Biochemist: The target is the regulatory protein RecX from a Clostridiaceae bacterium: MKKISSDLKVEGLSDEERALRRRLQDARSEAISFLGLAKKPSGRVAQRLRDEGYDDDIVREVVRELADEGYLDDLAIARRQARQRRGRQAESHFALRQRLLQSGLAHDAVDTALDETLTDRELARDLLDTRFTPELKHLRAADTPPAEKRRLFMRIARLLGSRGFDSELIEELLRRH

The starting minibinder is: NEEFEELLKSLSEIFARLAESELKENKFTPEEREAFLKQKKKEFEEFMKEVIEDHEKKERKKQ

Computed backbone of the complex, before any changes:
Amino acid sequence: MKKISSDLKVEGLSDEERALRRRLQDARSEAISFLGLAKKPSGRVAQRLRDEGYDDDIVREVVRELADEGYLDDLAIARRQARQRRGRQAESHFALRQRLLQSGLAHDAVDTALDETLTDRELARDLLDTRFTPELKHLRAADTPPAEKRRLFMRIARLLGSRGFDSELIEELLRRH
Amino acid sequence: NEEFEELLKSLSEIFARLAESELKENKFTPEEREAFLKQKKKEFEEFMKEVIEDHEKKERKKQ
């Protein structure tokens, strides 16, 4: 293990320890410059540092430090994104999780944010009530021809499916009882 | 592309179950049953064609 000068009382820093400190400081400066005034997913910062050639150990340490100091806050980003995905913008937990992870947010932050939000059933209901009120009324009207009811059913099912909701939930919500 | 294929599969399953339910709710003669299934196949094919065409339009706009 390379000796880090911080807590083992090395009187002077070895060449290796000075090089490590310099690399950490350089990586930290790069990360802060990349962030600017913004909050970004920790994975975006990690990827920028890897692209600049820093070792995984350096990248992990810088990301950890910046998270501890409040420059990174994956949970806050995940919570804000999850809150925005309601009503007409609702997505299933599966679809939203995929998208948030792909943006570079930490897995535990994403899972925590999703655990705090509406369930898929509640989200799909919210989407129906905000986007499809006229269509639902027409679908349920006794005088609507069966062929038109089927077309409306499938039109709504298509949108819900495109938002990642599973077919059983879709049918349950659209079935009259 | 993989997500789109899953959507098509889900829609196919939903359509099939709706057609099956309607078939069970009605007392069809054999001739009526055959005509019903033929019409449902046409409706399904037209619906899926629209879904695929709309998807292809969206993919072109992203290019």

Where do they meet?

Structural biologist: The binder's first helix lies along a mostly helical RecX surface that includes F153, M154, A157, R158 and S167, and its second helix reaches R150, M154 and R158. Residues numbered 94 and above are the target's; the lower numbers are the binder's. All structures and binding effects here are computed estimates, untested by experiment.

Biochemist: Take L18V with E22D. L18 rests against F153, and E22 forms a salt bridge with R150.

Structural biologist: The pair is predicted to impair binding severely, and no reliable bound arrangement emerges. Both side chains shorten, so they may fall short of their partners.

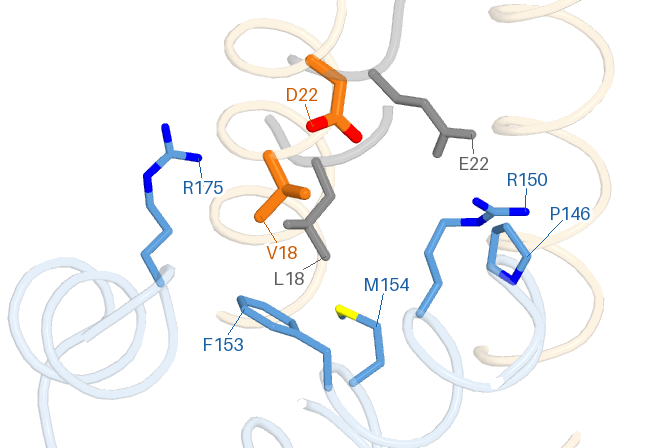
L18V and E22D near target R150 and F153, with old side chains gray, new ones orange and target residues blue. The close-ups each come from a single predicted structure, whose polar contacts are dashed; a bond that most other predictions lack is treated as absent in the text.

Biochemist: What about E3L with E6K? Neither glutamate holds a steady contact.

Structural biologist: This mutant scores far above the start and becomes the template, the design that later substitutions build on. L3 meets F94 and A95, while K6 touches F94 and G164 and pairs with D166. Adding nonpolar contact and a complementary charge probably outweighs losing the E43–R150 salt bridge.

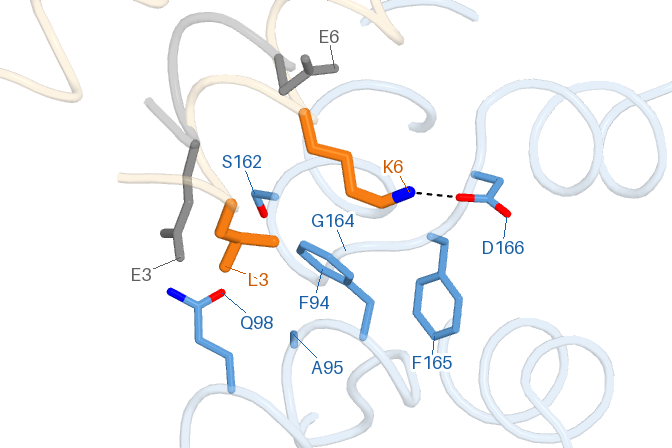
E3L and E6K beside target F94, A95, G164 and D166.

Biochemist: And L7I with E22P? L7 lies over G161 and S162; E22 pairs with R150.

Structural biologist: They are predicted to destabilize the complex greatly. I7 keeps its partners, but P22 loses the salt bridge, and L11 slips off A157 and R158. Proline may also distort the helix.

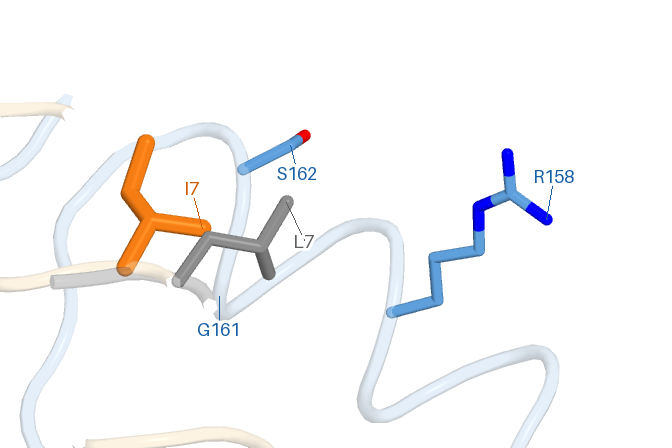
L7I beside target G161 and S162.

Biochemist: L11 sits against A157 and R158, and E50 only grazes R158. What do L11E and E50Y do?

Structural biologist: They are predicted to diminish binding sharply. Both new residues touch R158, and E11 hydrogen-bonds to its backbone, but A157 is lost. A carboxylate probably suits that spot poorly, even beside an arginine.

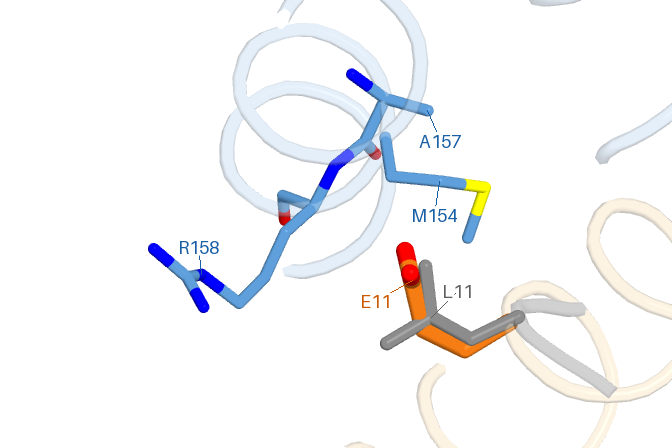
L11E beside target A157 and R158.

Biochemist: Suppose L11H comes with D54N, where D54 has a salt bridge to R158?

Structural biologist: That scores far below the template, with no dependable docking. Giving up both a leucine and a charge pair could explain it.

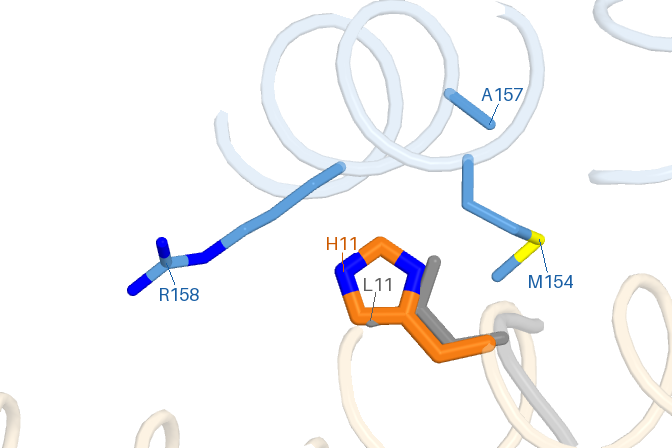
L11H among target M154, A157 and R158.

Biochemist: How about E2P with E13I? E2 brushes F94 and Q98, and E13 hydrogen-bonds to S167.

Structural biologist: The combination is predicted to boost binding and becomes the template. P2 settles against Q98 and I13 against S167, although R17 loses its hydrogen bond to S167. Proline is easily accommodated at a helix's start, and removing glutamates may ease repulsion from acidic target residues.

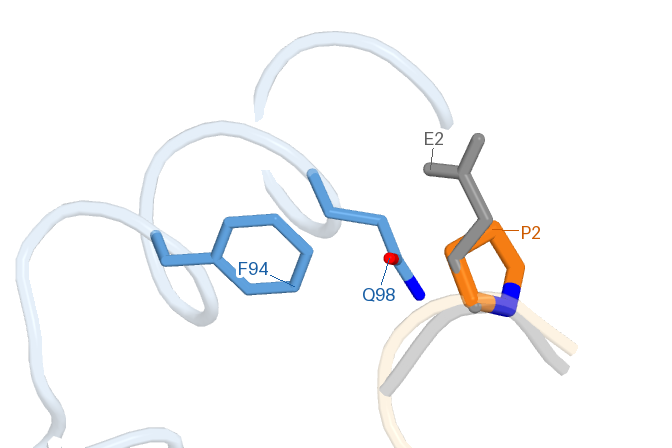
E2P beside target F94 and Q98.

Biochemist: Consider I14V with L18K. I14 nestles among F153, M154, S167, I170 and E171; L18 touches F153 and M154.

Structural biologist: This is predicted to be deleterious. V14 no longer reaches I170, and K18 loses M154, suggesting poorer coverage of this nonpolar patch.

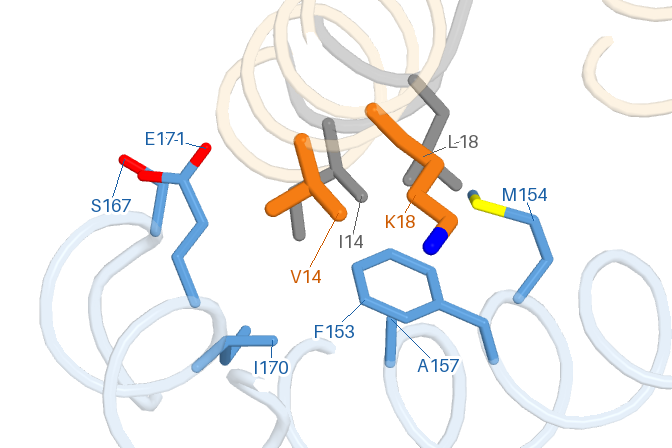
I14V and L18K near target F153, M154 and I170.

Biochemist: What if I14P replaces that same isoleucine, alongside S10N, where the serine touches S167?

Structural biologist: Binding is predicted to be greatly impaired, and the binder finds no convincing placement. A mid-helix proline probably disrupts the backbone, though N10 could contribute.

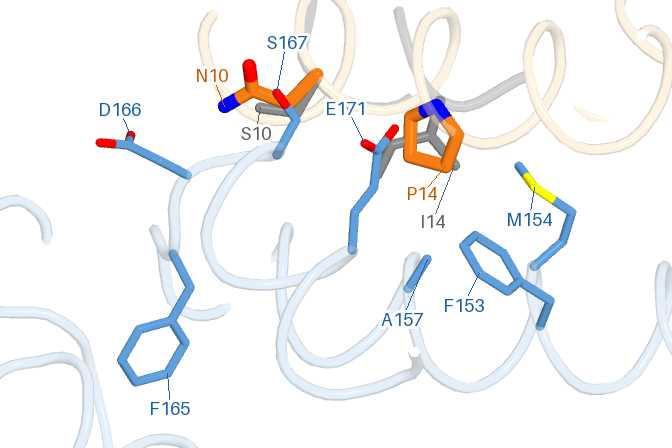
I14P and S10N near target F153, M154 and S167.

Biochemist: And I14Y in that patch, with E50D at the fringe of R158?

Structural biologist: It scores below the template. Y14 gains A157 and a hydrogen bond to the S167 backbone, and D50 pairs with R158. Yet position 14 loses I170, and K6, S10 and L11 shed contacts, perhaps because the ring displaces the helix.

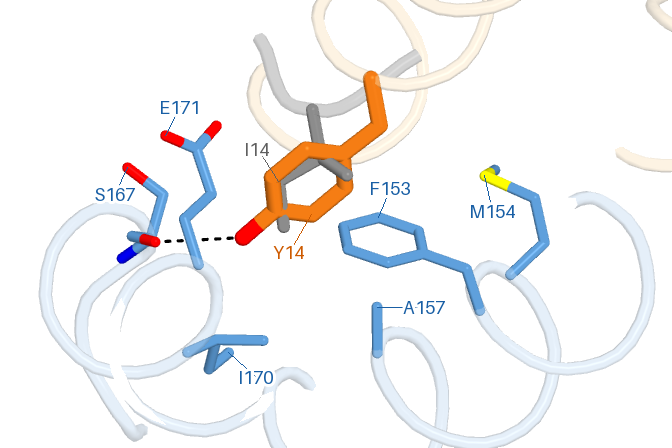
I14Y among target F153, M154, A157, S167 and I170.

Biochemist: What of L11D with F47L? L11 covers A157 and R158, and F47 contacts M154 and R158.

Structural biologist: They are predicted to be strongly deleterious. D11 trades A157 for M154, and L47 loses R158. Partly burying a charge is a likely cost.

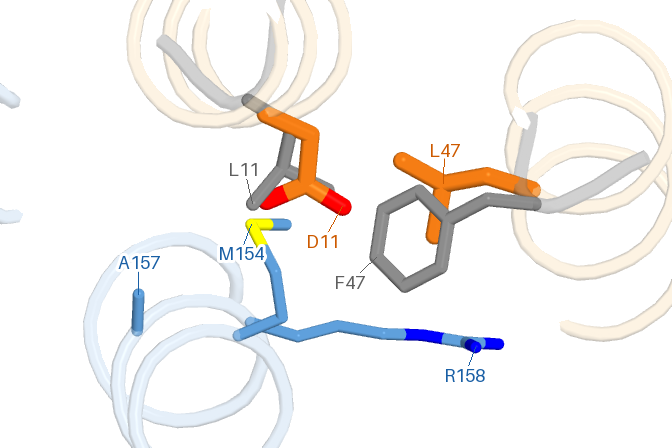
L11D and F47L near target M154, A157 and R158.

Biochemist: I13 and I14 both touch S167, with I14 also in the F153 patch. How do I13K and I14E fare?

Structural biologist: They are predicted to diminish binding. K13 forms a salt bridge with E168, but E14 loses I170 and sits near E171, where like charges probably repel.

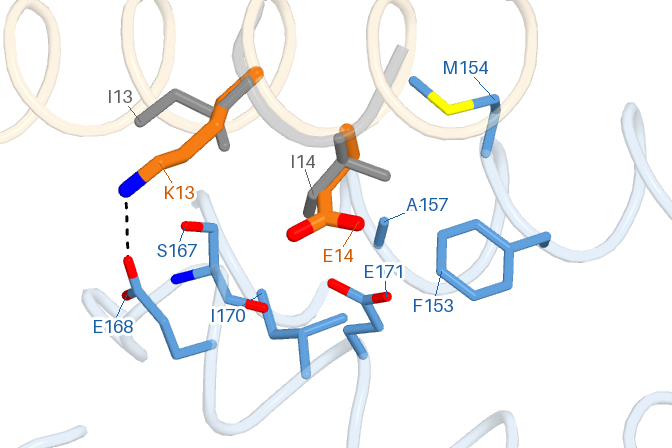
I14E and I13K near target S167, E168, I170 and E171.

Biochemist: Take K6P with L11Q. K6 touches F94, hydrogen-bonds to the G164 backbone and pairs with D166; L11 lies against A157 and R158.

Structural biologist: The mutant scores far below the template. P6 holds none of those contacts, and Q11 exchanges its packing for a hydrogen bond to the A157 backbone. Either loss could be responsible.

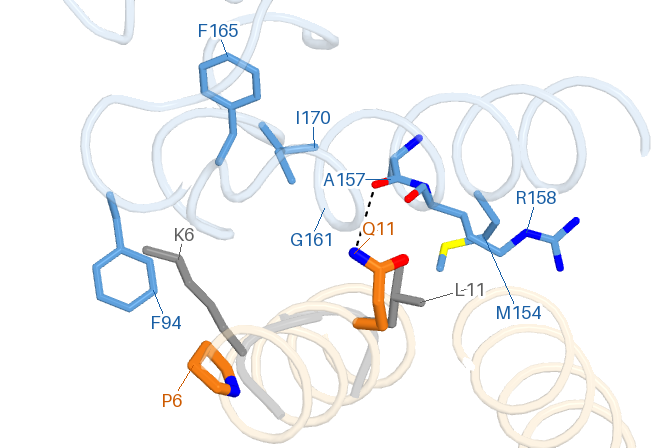
L11Q and K6P near target F94, A157 and R158.

Biochemist: What about L7N over G161 and S162, with E22H at the R150 salt bridge?

Structural biologist: They are predicted to destabilize the complex. N7 keeps G161 and hydrogen-bonds to the S162 backbone, while H22 touches R150 without the charge pair. The new bonding apparently fails to compensate.

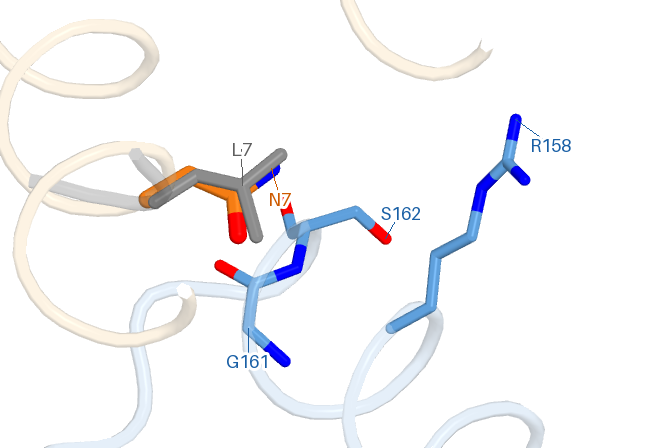
L7N beside target G161 and S162.

Biochemist: And K6R with I14V, changing the partners of D166 and I170?

Structural biologist: That is predicted to impair binding greatly. R6 stays positive yet loses the salt bridge and backbone hydrogen bond, and V14 touches only M154 and A157. Precise fit seems to matter beyond charge or hydrophobicity.

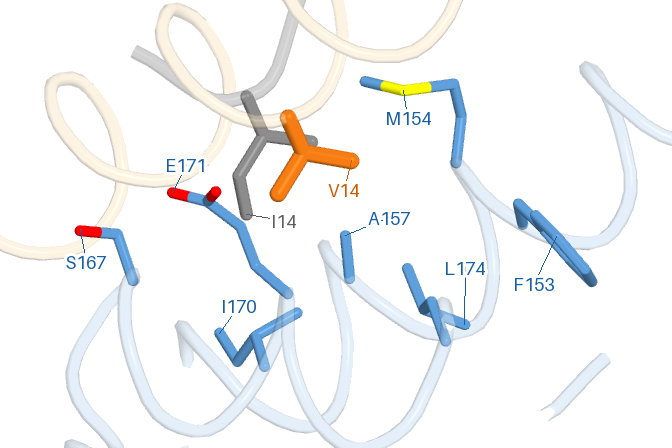
I14V among target F153, M154, A157 and I170.

Biochemist: P2 contacts Q98, and L3 contacts F94 and A95. What happens with P2S and L3T?

Structural biologist: Predicted binding diminishes sharply. S2 has no lasting contact, T3 merely skims F94 and Q98, and K6 loses its salt bridge. Small polar residues probably anchor this end poorly.

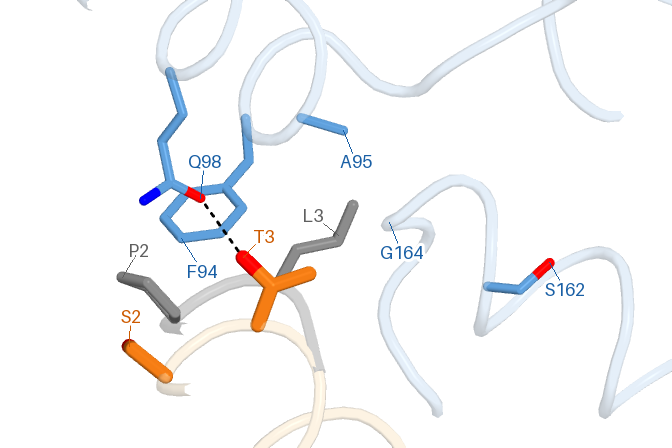
L3T and P2S near target F94, A95 and Q98.

Biochemist: How about L7I with F15L? L7 covers G161 and S162, and F15 leans against M154.

Structural biologist: It scores far below the template. Both keep their partners, so their own contacts don't explain it. L11 loses A157 and R158, as in the earlier L7I mutant, hinting that isoleucine's branching shifts the helix.

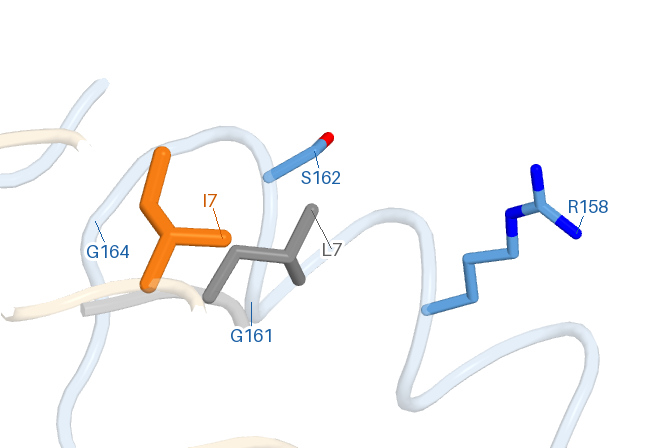
L7I near target R158, G161 and S162.

Biochemist: And L3V with F47Y? L3 meets F94 and A95; F47 meets M154 and R158.

Structural biologist: The pair is predicted to be neutral, so the template stays. V3 keeps both partners, while Y47 retains only M154. Valine may be nonpolar enough for this spot.

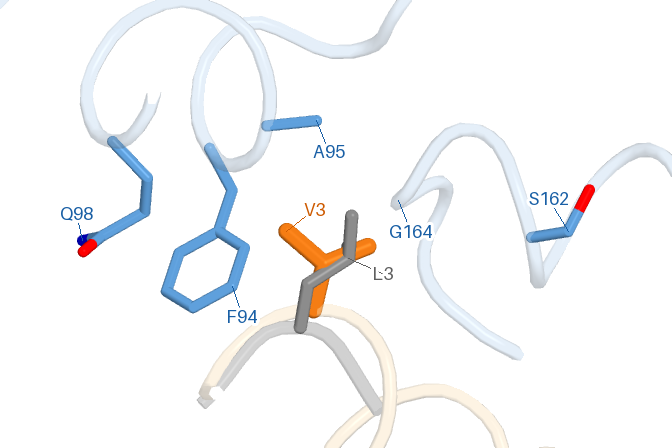
L3V beside target F94 and A95.

Biochemist: Which design comes out best?

Structural biologist: The one carrying E2P, E3L, E6K and E13I, which scores far above the start and has a confidently predicted interface: NPLFEKLLKSLSIIFARLAESELKENKFTPEEREAFLKQKKKEFEEFMKEVIEDHEKKERKKQ

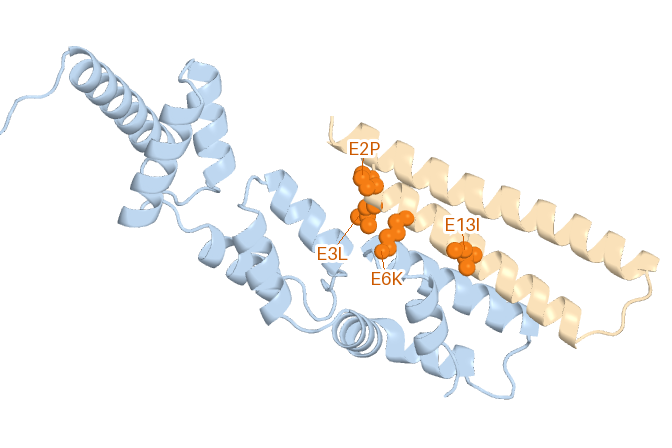
The final complex, with the target pale blue, the binder pale orange and side chains that differ from the start as orange spheres.

Biochemist: So what does this target want?

Structural biologist: Substitutions came in pairs, so individual roles are inferred. The predictions favor a nonpolar stripe along the first helix: leucine at 7 over G161 and S162, leucine at 11 against A157 and R158, isoleucine at 14 reaching I170, and F15 and L18 against the M154 and F153 patch. Around it, they favor proline at 2, leucine or valine at 3 for F94 and A95, isoleucine at 13, and an aromatic residue at 47. Charges fit at the edges, with K6 facing D166, R17 facing E171, E22 facing R150 and D54 facing R158. They disfavor polar or charged residues in the stripe, reshaping positions 7 or 14, and proline beyond the helix's start.